Engineer: The target is DsrF, an intracellular sulfur oxidation protein from Shewanella: MKKICVIFRKSPIGNTSSREGLDFAMLSASFEQEVSIIFTDEAVLHLLPEQQPELVGSKDYLSTFKALSLYDIDTVLVCQNSAVQFGITSKDFNFEAELASEKHIQTLIQQSNEVVVY

The starting binder is an antibody Fv, numbered sequentially along each chain: VH: EVQLLESGGGLVQPGGSLRLSCAASGFTFSDYSMSWVRQAPGKGLEWVSSIYYKEGTAYYADSVKGRFTISRDNSKNTLYLQMNSLRAEDTAVYYCARIRHDDYSPGSGLDVWGQGTTVTVSS VL: QAVLTQPASLSASPGASASLTCTLRSGIDVGDDPIYWYQQKPGSPPQYLLRYYTDSDKQQGSGVPSRFSGSKDASANAGILLISGLQSEDEADYYCMISGNRRQVFGGGTKLTVL

Predicted structure:
Amino acid sequence: MKKICVIFRKSPIGNTSSREGLDFAMLSASFEQEVSIIFTDEAVLHLLPEQQPELVGSKDYLSTFKALSLYDIDTVLVCQNSAVQFGITSKDFNFEAELASEKHIQTLIQQSNEVVVY
Amino acid sequence: EVQLLESGGGLVQPGGSLRLSCAASGFTFSDYSMSWVRQAPGKGLEWVSSIYYKEGTAYYADSVKGRFTISRDNSKNTLYLQMNSLRAEDTAVYYCARIRHDDYSPGSGLDVWGQGTTVTVSS
Amino acid sequence: QAVLTQPASLSASPGASASLTCTLRSGIDVGDDPIYWYQQKPGSPPQYLLRYYTDSDKQQGSGVPSRFSGSKDASANAGILLISGLQSEDEADYYCMISGNRRQVFGGGTKLTVL
């Protein structure tokens, strides 16, 4: 069993790389890999509770994040500094996630066998 | 003025079911995630289950997973715990607690607790 | 084994200080998580005392006296609850807690006796 860390850095709006990262995380978890997810930089916008269902192409996108956090992906982190930068509080989170310091994120990355950035 | 009041405890035989309720008042219930925490006689605190305030995503301790179901009804400001397939080990005082998040800081503490309701599982 | 370890009991004299420890299991760094503390008196529900993450990021519970304070000992991988100026009403059970991914994990509790 490998420890895999999937880092999302890009906004959910205007790109498809986040979709690919989510698919990879789901597939990896399906094969009993220990998957951790980190939202950093503009990707913290994924957590917004606002009326932005118009993530182009699919409402399934947000629903899939909720499903991954419910089953076997227990570690879903949001960079504290990025959350501050974008004014996104833990009460704003549209799905389950935890704020984490940069030190905590670095520790998680260092403990991972594989790190993939989207 | 913030209050949590549990009810629904009682005596039940092994294999039975109970539904606990927690009535919330004095705050906007729909803005807060909630937990159930239990304490067996003479023992420490054990987290049982939590429910996220937005989507109702639920989390369970391994000891109750598959047997207990946490739910909430925001229109009634009420938290529930459906307990099935009860065992003697489930005998405890069950507390309802409100989860508090800091805006930009990690962690989720239990800042308001109810009085508890007693569940006794005995032949 | 246990995620959080607390000594089962501790005794101290009125007016003295008590230092209650909460040691995290190997593999969990005390610096990564806020430590929450709860007081429970016999026959009563637990009450929130305080949260300690760092010296610049900590919170006292409503109405909790300033003689209750939190800290961390990184070399021991432990959270610490310090109670100074002990009074007879401080006799209680004290629990530490950490949270992560919306789960809560409690220590086994320390019974503080004020003699």

How does it sit?

Analyst: Every structure and binding outcome here is computed, and none is measured in an assay. Heavy-chain CDR-H3 lies against target Thr89 and Ser90, with its Tyr104 reaching the helix around target Val84. CDR-H2 meets target Lys66 and the stretch from Lys91 to Glu96. Light-chain CDR-L3 contacts target Asp74, Val76 and Glu96 through Glu98, while CDR-L1 faces target Lys103 and His104.

Engineer: What does heavy-chain Asp103Arg do to binding?

Analyst: It greatly weakens predicted binding. Asp103 rests against target Thr89 and shares a backbone hydrogen bond with Ser90, but the mutant has no reliable pose. A long, positive side chain may disturb that close approach, especially near target Lys91.

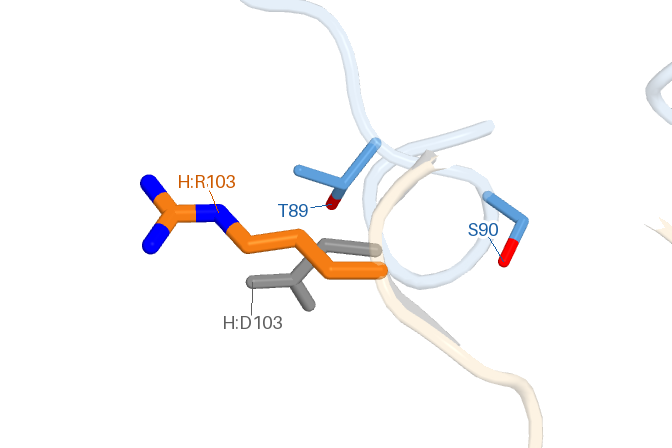
Heavy-chain Asp103Arg, with the old side chain gray, the new one orange, and target Thr89 and Ser90 blue. The close-ups each come from a single predicted structure, whose polar contacts are dashed; the text follows the consensus of the predictions, so the two can differ.

Engineer: Does light-chain Gly100His make the binder stick better?

Analyst: No, predicted binding stays roughly where it was. Glycine grazes target Glu98, and histidine only brushes Glu98 and His104. Light-chain Tyr53 gains a hydrogen bond to target Ser101, while heavy-chain Tyr52 loses its bond to target Phe93 and heavy-chain Tyr53 its packing against target Lys91. These shifts may cancel out, and the starting design remains the parent.

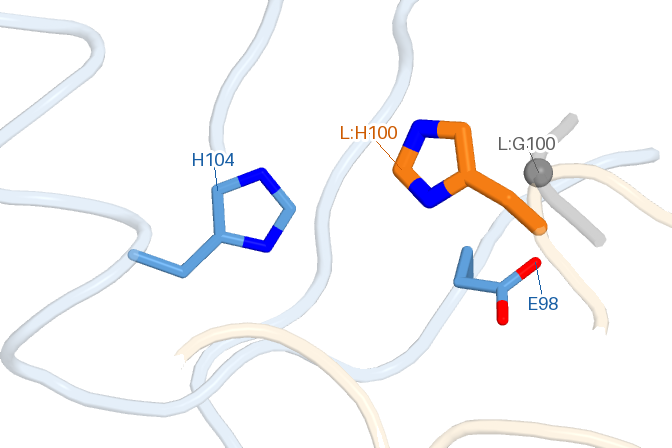
Light-chain Gly100His beside target Glu98 and His104.

Engineer: Does the heavy-chain Thr57Tyr/Asp103Tyr mutant lose or gain affinity relative to the parent?

Analyst: It loses predicted affinity. Thr57 has no stable contact to give up, whereas Asp103 holds target Thr89 and Ser90. That makes position 103 the likelier cause, but the mutations come together and the mutant's placement is uncertain.

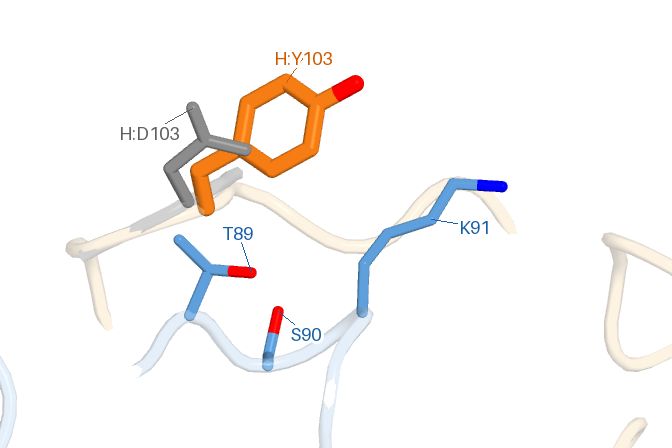
Heavy-chain Asp103Tyr with target Thr89, Ser90 and Lys91.

Engineer: What is your best estimate for heavy-chain Tyr53Arg/His101Tyr: does it strengthen, weaken or preserve binding?

Analyst: It strengthens binding, by this prediction, and becomes the parent. Arg53 lies against target Lys91 as the tyrosine does, but hydrogen-bonds to the backbone of Ser90 instead of Lys91. Tyr101 skims target Ser90 and Lys91, where histidine skims only Ser90. Light-chain Asn101 also gains a bond to target Thr75. Arginine's flexible reach and hydrogen-bond donors may suit the backbone carbonyls here, though neither mutation can be credited alone.

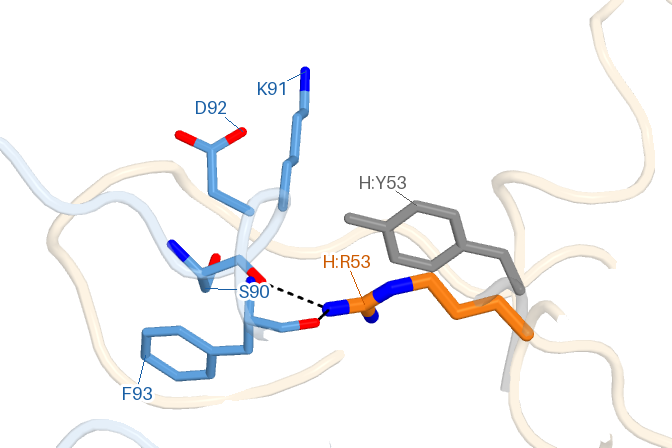
Heavy-chain Tyr53Arg with target Ser90 through Phe93.

Engineer: Suppose someone swaps in heavy-chain Thr57Asn. Is that an upgrade?

Analyst: No, the prediction is more of a wash. Threonine lightly touches target Ser69 and Glu96, while asparagine sits against Glu96 and hydrogen-bonds to it. The new bond may only repay the cost of displacing water. The parent keeps Thr57.

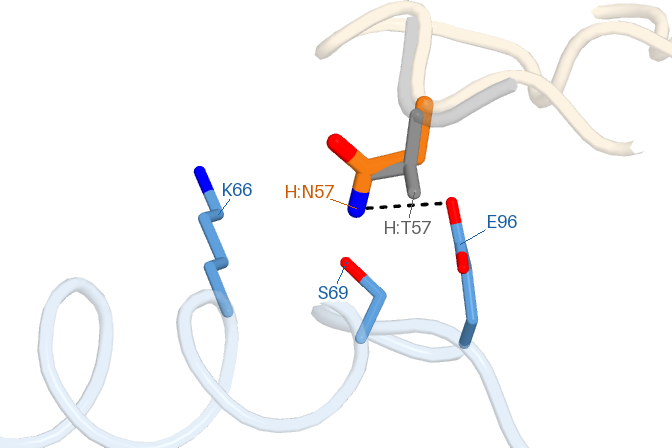
Heavy-chain Thr57Asn near target Lys66, Ser69 and Glu96.

Engineer: What does light-chain Asn101Lys do to binding?

Analyst: It sharply weakens modelled binding. Asn101 hydrogen-bonds to target Thr75 and, through its own backbone, to Glu98. With lysine, no dependable pose emerges. The acidic neighbourhood might seem to welcome a positive charge, but the fit of a short, neutral amide probably matters more.

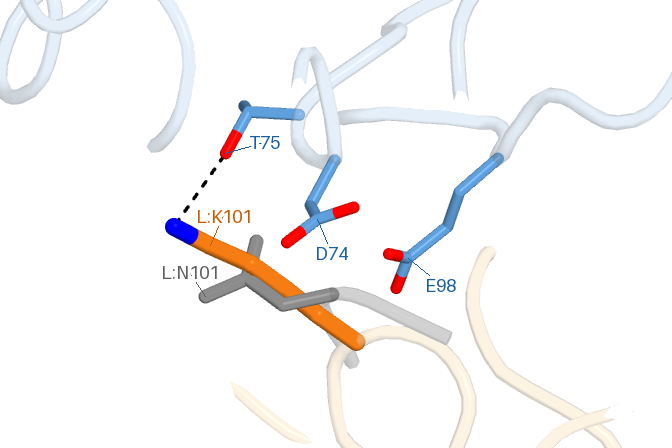
Light-chain Asn101Lys with target Asp74, Thr75 and Glu98.

Engineer: Does heavy-chain Tyr52Trp make the binder stick better?

Analyst: No, binding is expected to stay about level. In this parent Tyr52 leans on target Glu96, and tryptophan extends that contact to Asn94 and Phe95. The larger ring fits without evident benefit, so Tyr52 stays.

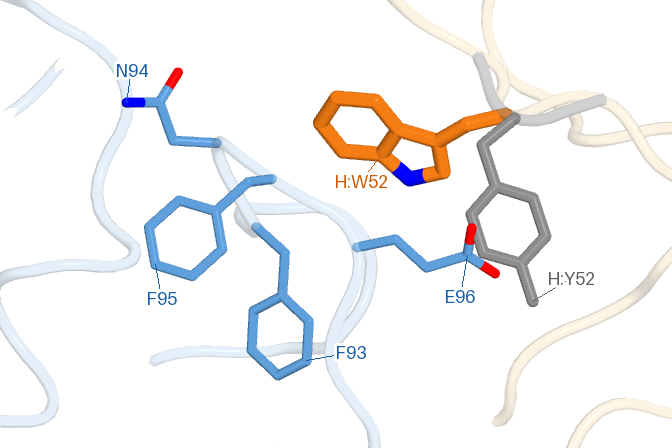
Heavy-chain Tyr52Trp alongside target Phe93 through Glu96.

Engineer: Does heavy-chain Arg53Tyr/Asp102Arg lose or gain affinity?

Analyst: It loses a great deal of predicted affinity. In the parent, Arg53 and the backbone of Asp102 both hydrogen-bond to target Ser90, while the mutant cannot be placed with confidence. The starting design docks with Tyr53, so I suspect the charge reversal at 102, but no mutant isolates it.

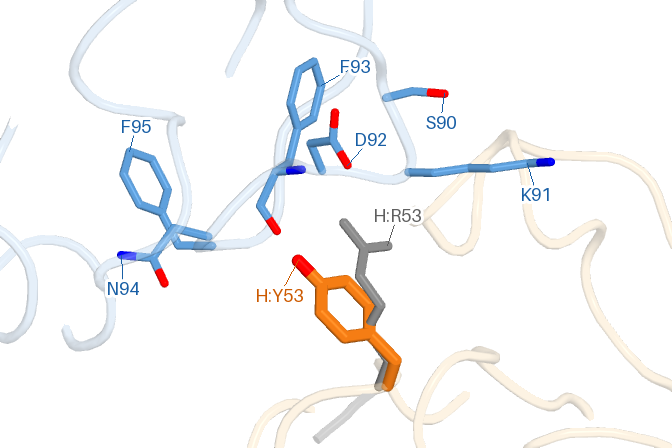
Heavy-chain Arg53Tyr, laid onto the parent's pose, with target Ser90 through Phe95.

Engineer: Would you estimate that heavy-chain Tyr101Asp strengthens, weakens or preserves binding?

Analyst: It weakens it severely, by the computed estimate. Tyr101 only brushes target Ser90 and Lys91, so direct contacts do not explain why the mutant lacks a trustworthy pose. Histidine and tyrosine both allow docking. Perhaps a ring supports the loop, or another acid beside heavy-chain Asp102 and Asp103 distorts it.

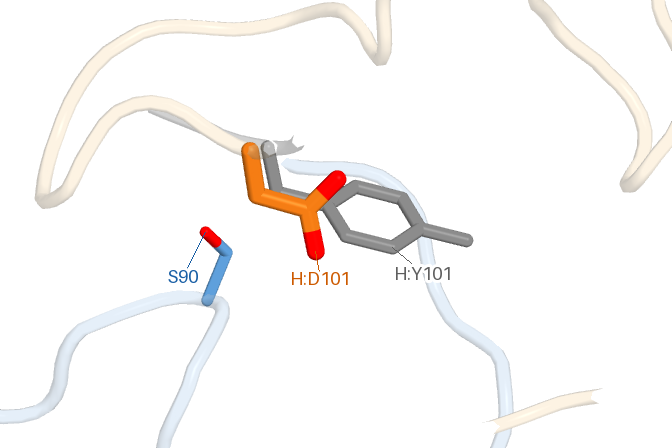
Heavy-chain Tyr101Asp next to target Ser90.

Engineer: Suppose light-chain Arg102Leu goes in. Is that an upgrade?

Analyst: Yes, a predicted upgrade, and it joins the parent. Arg102 hydrogen-bonds to the backbone of target Ile73 and Glu96, and through its own backbone to Glu98. Leucine keeps only the packing against Glu96, and light-chain Asn101 loses its bond to target Thr75. However, hydrogen bonds appear from heavy-chain Thr57 to target Lys66, heavy-chain Gly107 to target Glu98, and light-chain Gly27 to target Gln111. The smaller, uncharged side chain may let the whole Fv settle more favorably.

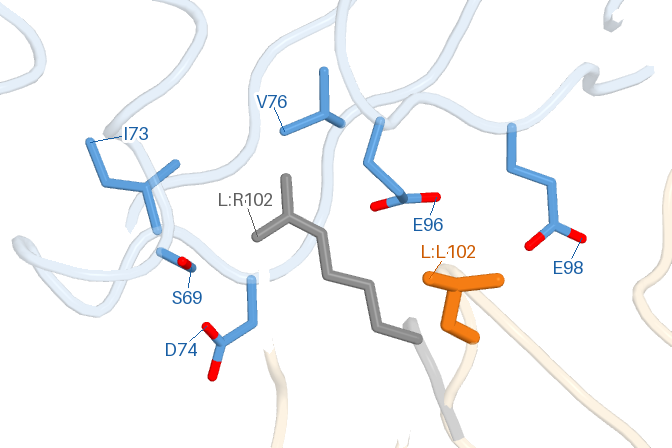
Light-chain Arg102Leu with target Ile73, Glu96, Glu98 and nearby residues.

Engineer: What does light-chain Asp33Val do to binding?

Analyst: It strengthens predicted binding and is carried forward. Aspartate grazes target His104 and valine has no lasting contact, so the contacts offer no explanation. Removing a charge from an acidic CDR-L1 might help that loop hold its shape.

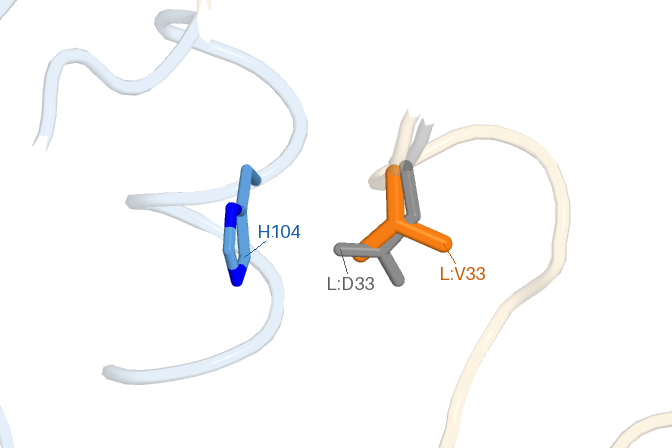
Light-chain Asp33Val near target His104.

Engineer: Does light-chain Asn101Arg make the binder stick better?

Analyst: No, it makes predicted binding much worse. Asn101 now nestles against target Asp74, Thr75 and Glu96, with hydrogen bonds to Glu96, Glu98 and the Val76 backbone. Arginine adds a salt bridge to target Glu96 and bonds to the Ile73 and Glu96 backbone. But the Val76 bond disappears, and light-chain Arg103 stops resting on target Asp74. As with lysine, a long, positive side chain seems to fit poorly, however attractive its contacts look.

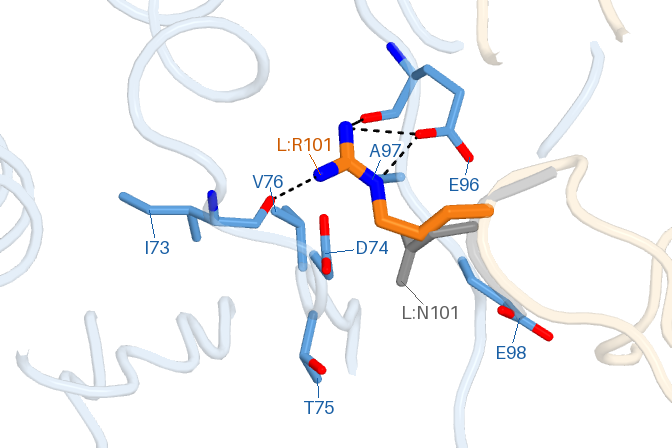
Light-chain Asn101Arg among target Ile73 through Val76 and Glu96 through Glu98.

Engineer: Does heavy-chain Tyr104Gln/light-chain Asn101Val lose or gain affinity?

Analyst: It loses heavily in the prediction, leaving no credible pose. Glutamine removes the ring that lies on target Val84 and Thr89, while valine cannot reproduce asparagine's side-chain bonds to target Val76 and Glu96. Either loss could be responsible, or both.

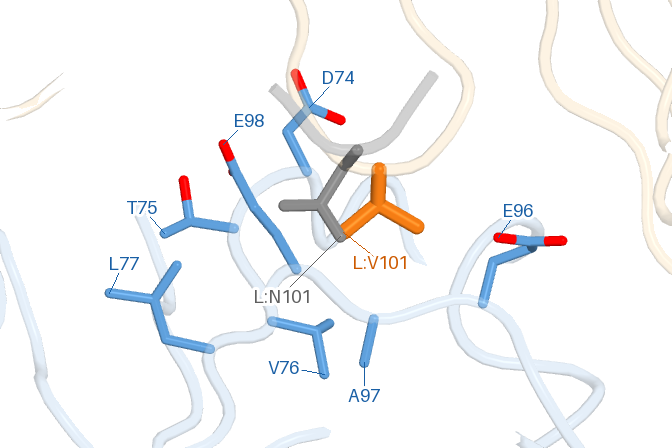
Light-chain Asn101Val with target Asp74 through Leu77 and Glu96 through Glu98.

Engineer: By your estimate, does heavy-chain Glu55Thr strengthen, weaken or preserve binding?

Analyst: It preserves it, as modelled. Glu55 forms a salt bridge with target Lys66 in the starting design but has no steady partner in this parent. Threonine settles against target Lys66 and Phe95 without a clear gain, so Glu55 stays.

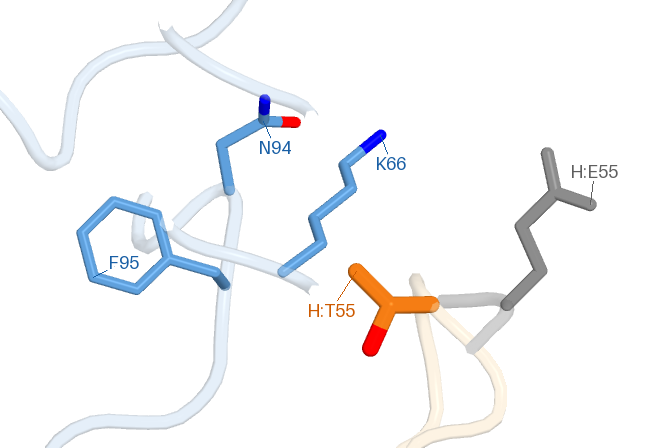
Heavy-chain Glu55Thr with target Lys66, Asn94 and Phe95.

Engineer: Suppose someone combines heavy-chain Glu55Thr/light-chain Gly31Asp. Is that an upgrade?

Analyst: No, it is predicted to be a wash. Thr55 again meets target Lys66, and Asp31 rests against target Lys103, which glycine hardly reaches. Heavy-chain Lys54 gains a bond to the target backbone at Lys91, while heavy-chain Tyr52 loses one at Phe95. The exchange appears even, and the parent stands.

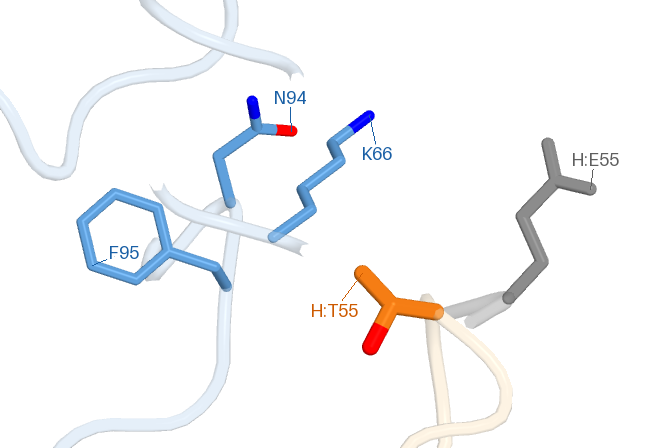
Heavy-chain Glu55Thr in the double mutant, beside target Lys66, Asn94 and Phe95.

Engineer: Which design ranks best overall?

Analyst: The one with heavy-chain Tyr53Arg/His101Tyr and light-chain Asp33Val/Arg102Leu. It is predicted to bind far better than the start, with moderate confidence in its interface: VH: EVQLLESGGGLVQPGGSLRLSCAASGFTFSDYSMSWVRQAPGKGLEWVSSIYRKEGTAYYADSVKGRFTISRDNSKNTLYLQMNSLRAEDTAVYYCARIRYDDYSPGSGLDVWGQGTTVTVSS VL: QAVLTQPASLSASPGASASLTCTLRSGIDVGDVPIYWYQQKPGSPPQYLLRYYTDSDKQQGSGVPSRFSGSKDASANAGILLISGLQSEDEADYYCMISGNLRQVFGGGTKLTVL

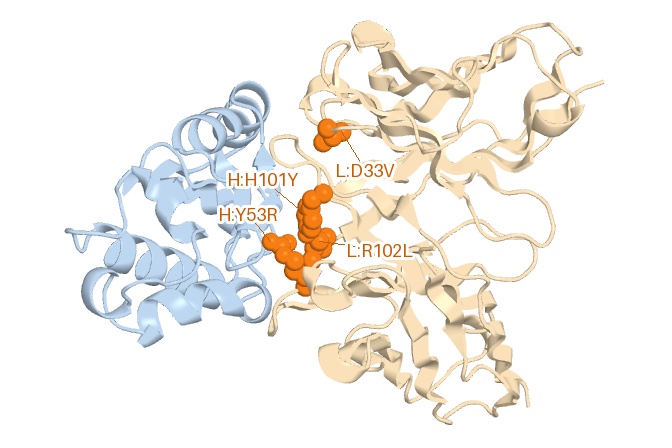
The whole final complex, with the target pale blue, the binder pale orange, and side chains that differ from the start as orange spheres.

Engineer: What does this target want from a binder?

Analyst: The predictions favor hydrogen bonds to its exposed backbone, supported by close packing. On the heavy chain, that means Arg53 donating to target Ser90, Lys91 and Phe93, paired with a ring at 101. It also means keeping Asp102 and Asp103 at target Ser90, Tyr104 over target Val84 and Thr89, and an aromatic residue at 52.

On the light chain, they favor the short amide of Asn101 between target Val76 and Glu96, leucine at 102 and valine at 33. In the best design, light-chain Asp29 and Asp32 pair with target Lys103, and light-chain Arg103 with target Asp74.

They disfavor lysine or arginine at light-chain 101, aspartate at heavy-chain 101, and arginine at heavy-chain 103 and possibly 102. Heavy-chain 55 and 57 and light-chain 31 and 100 tolerate some change, but added contacts there bring no clear predicted gain.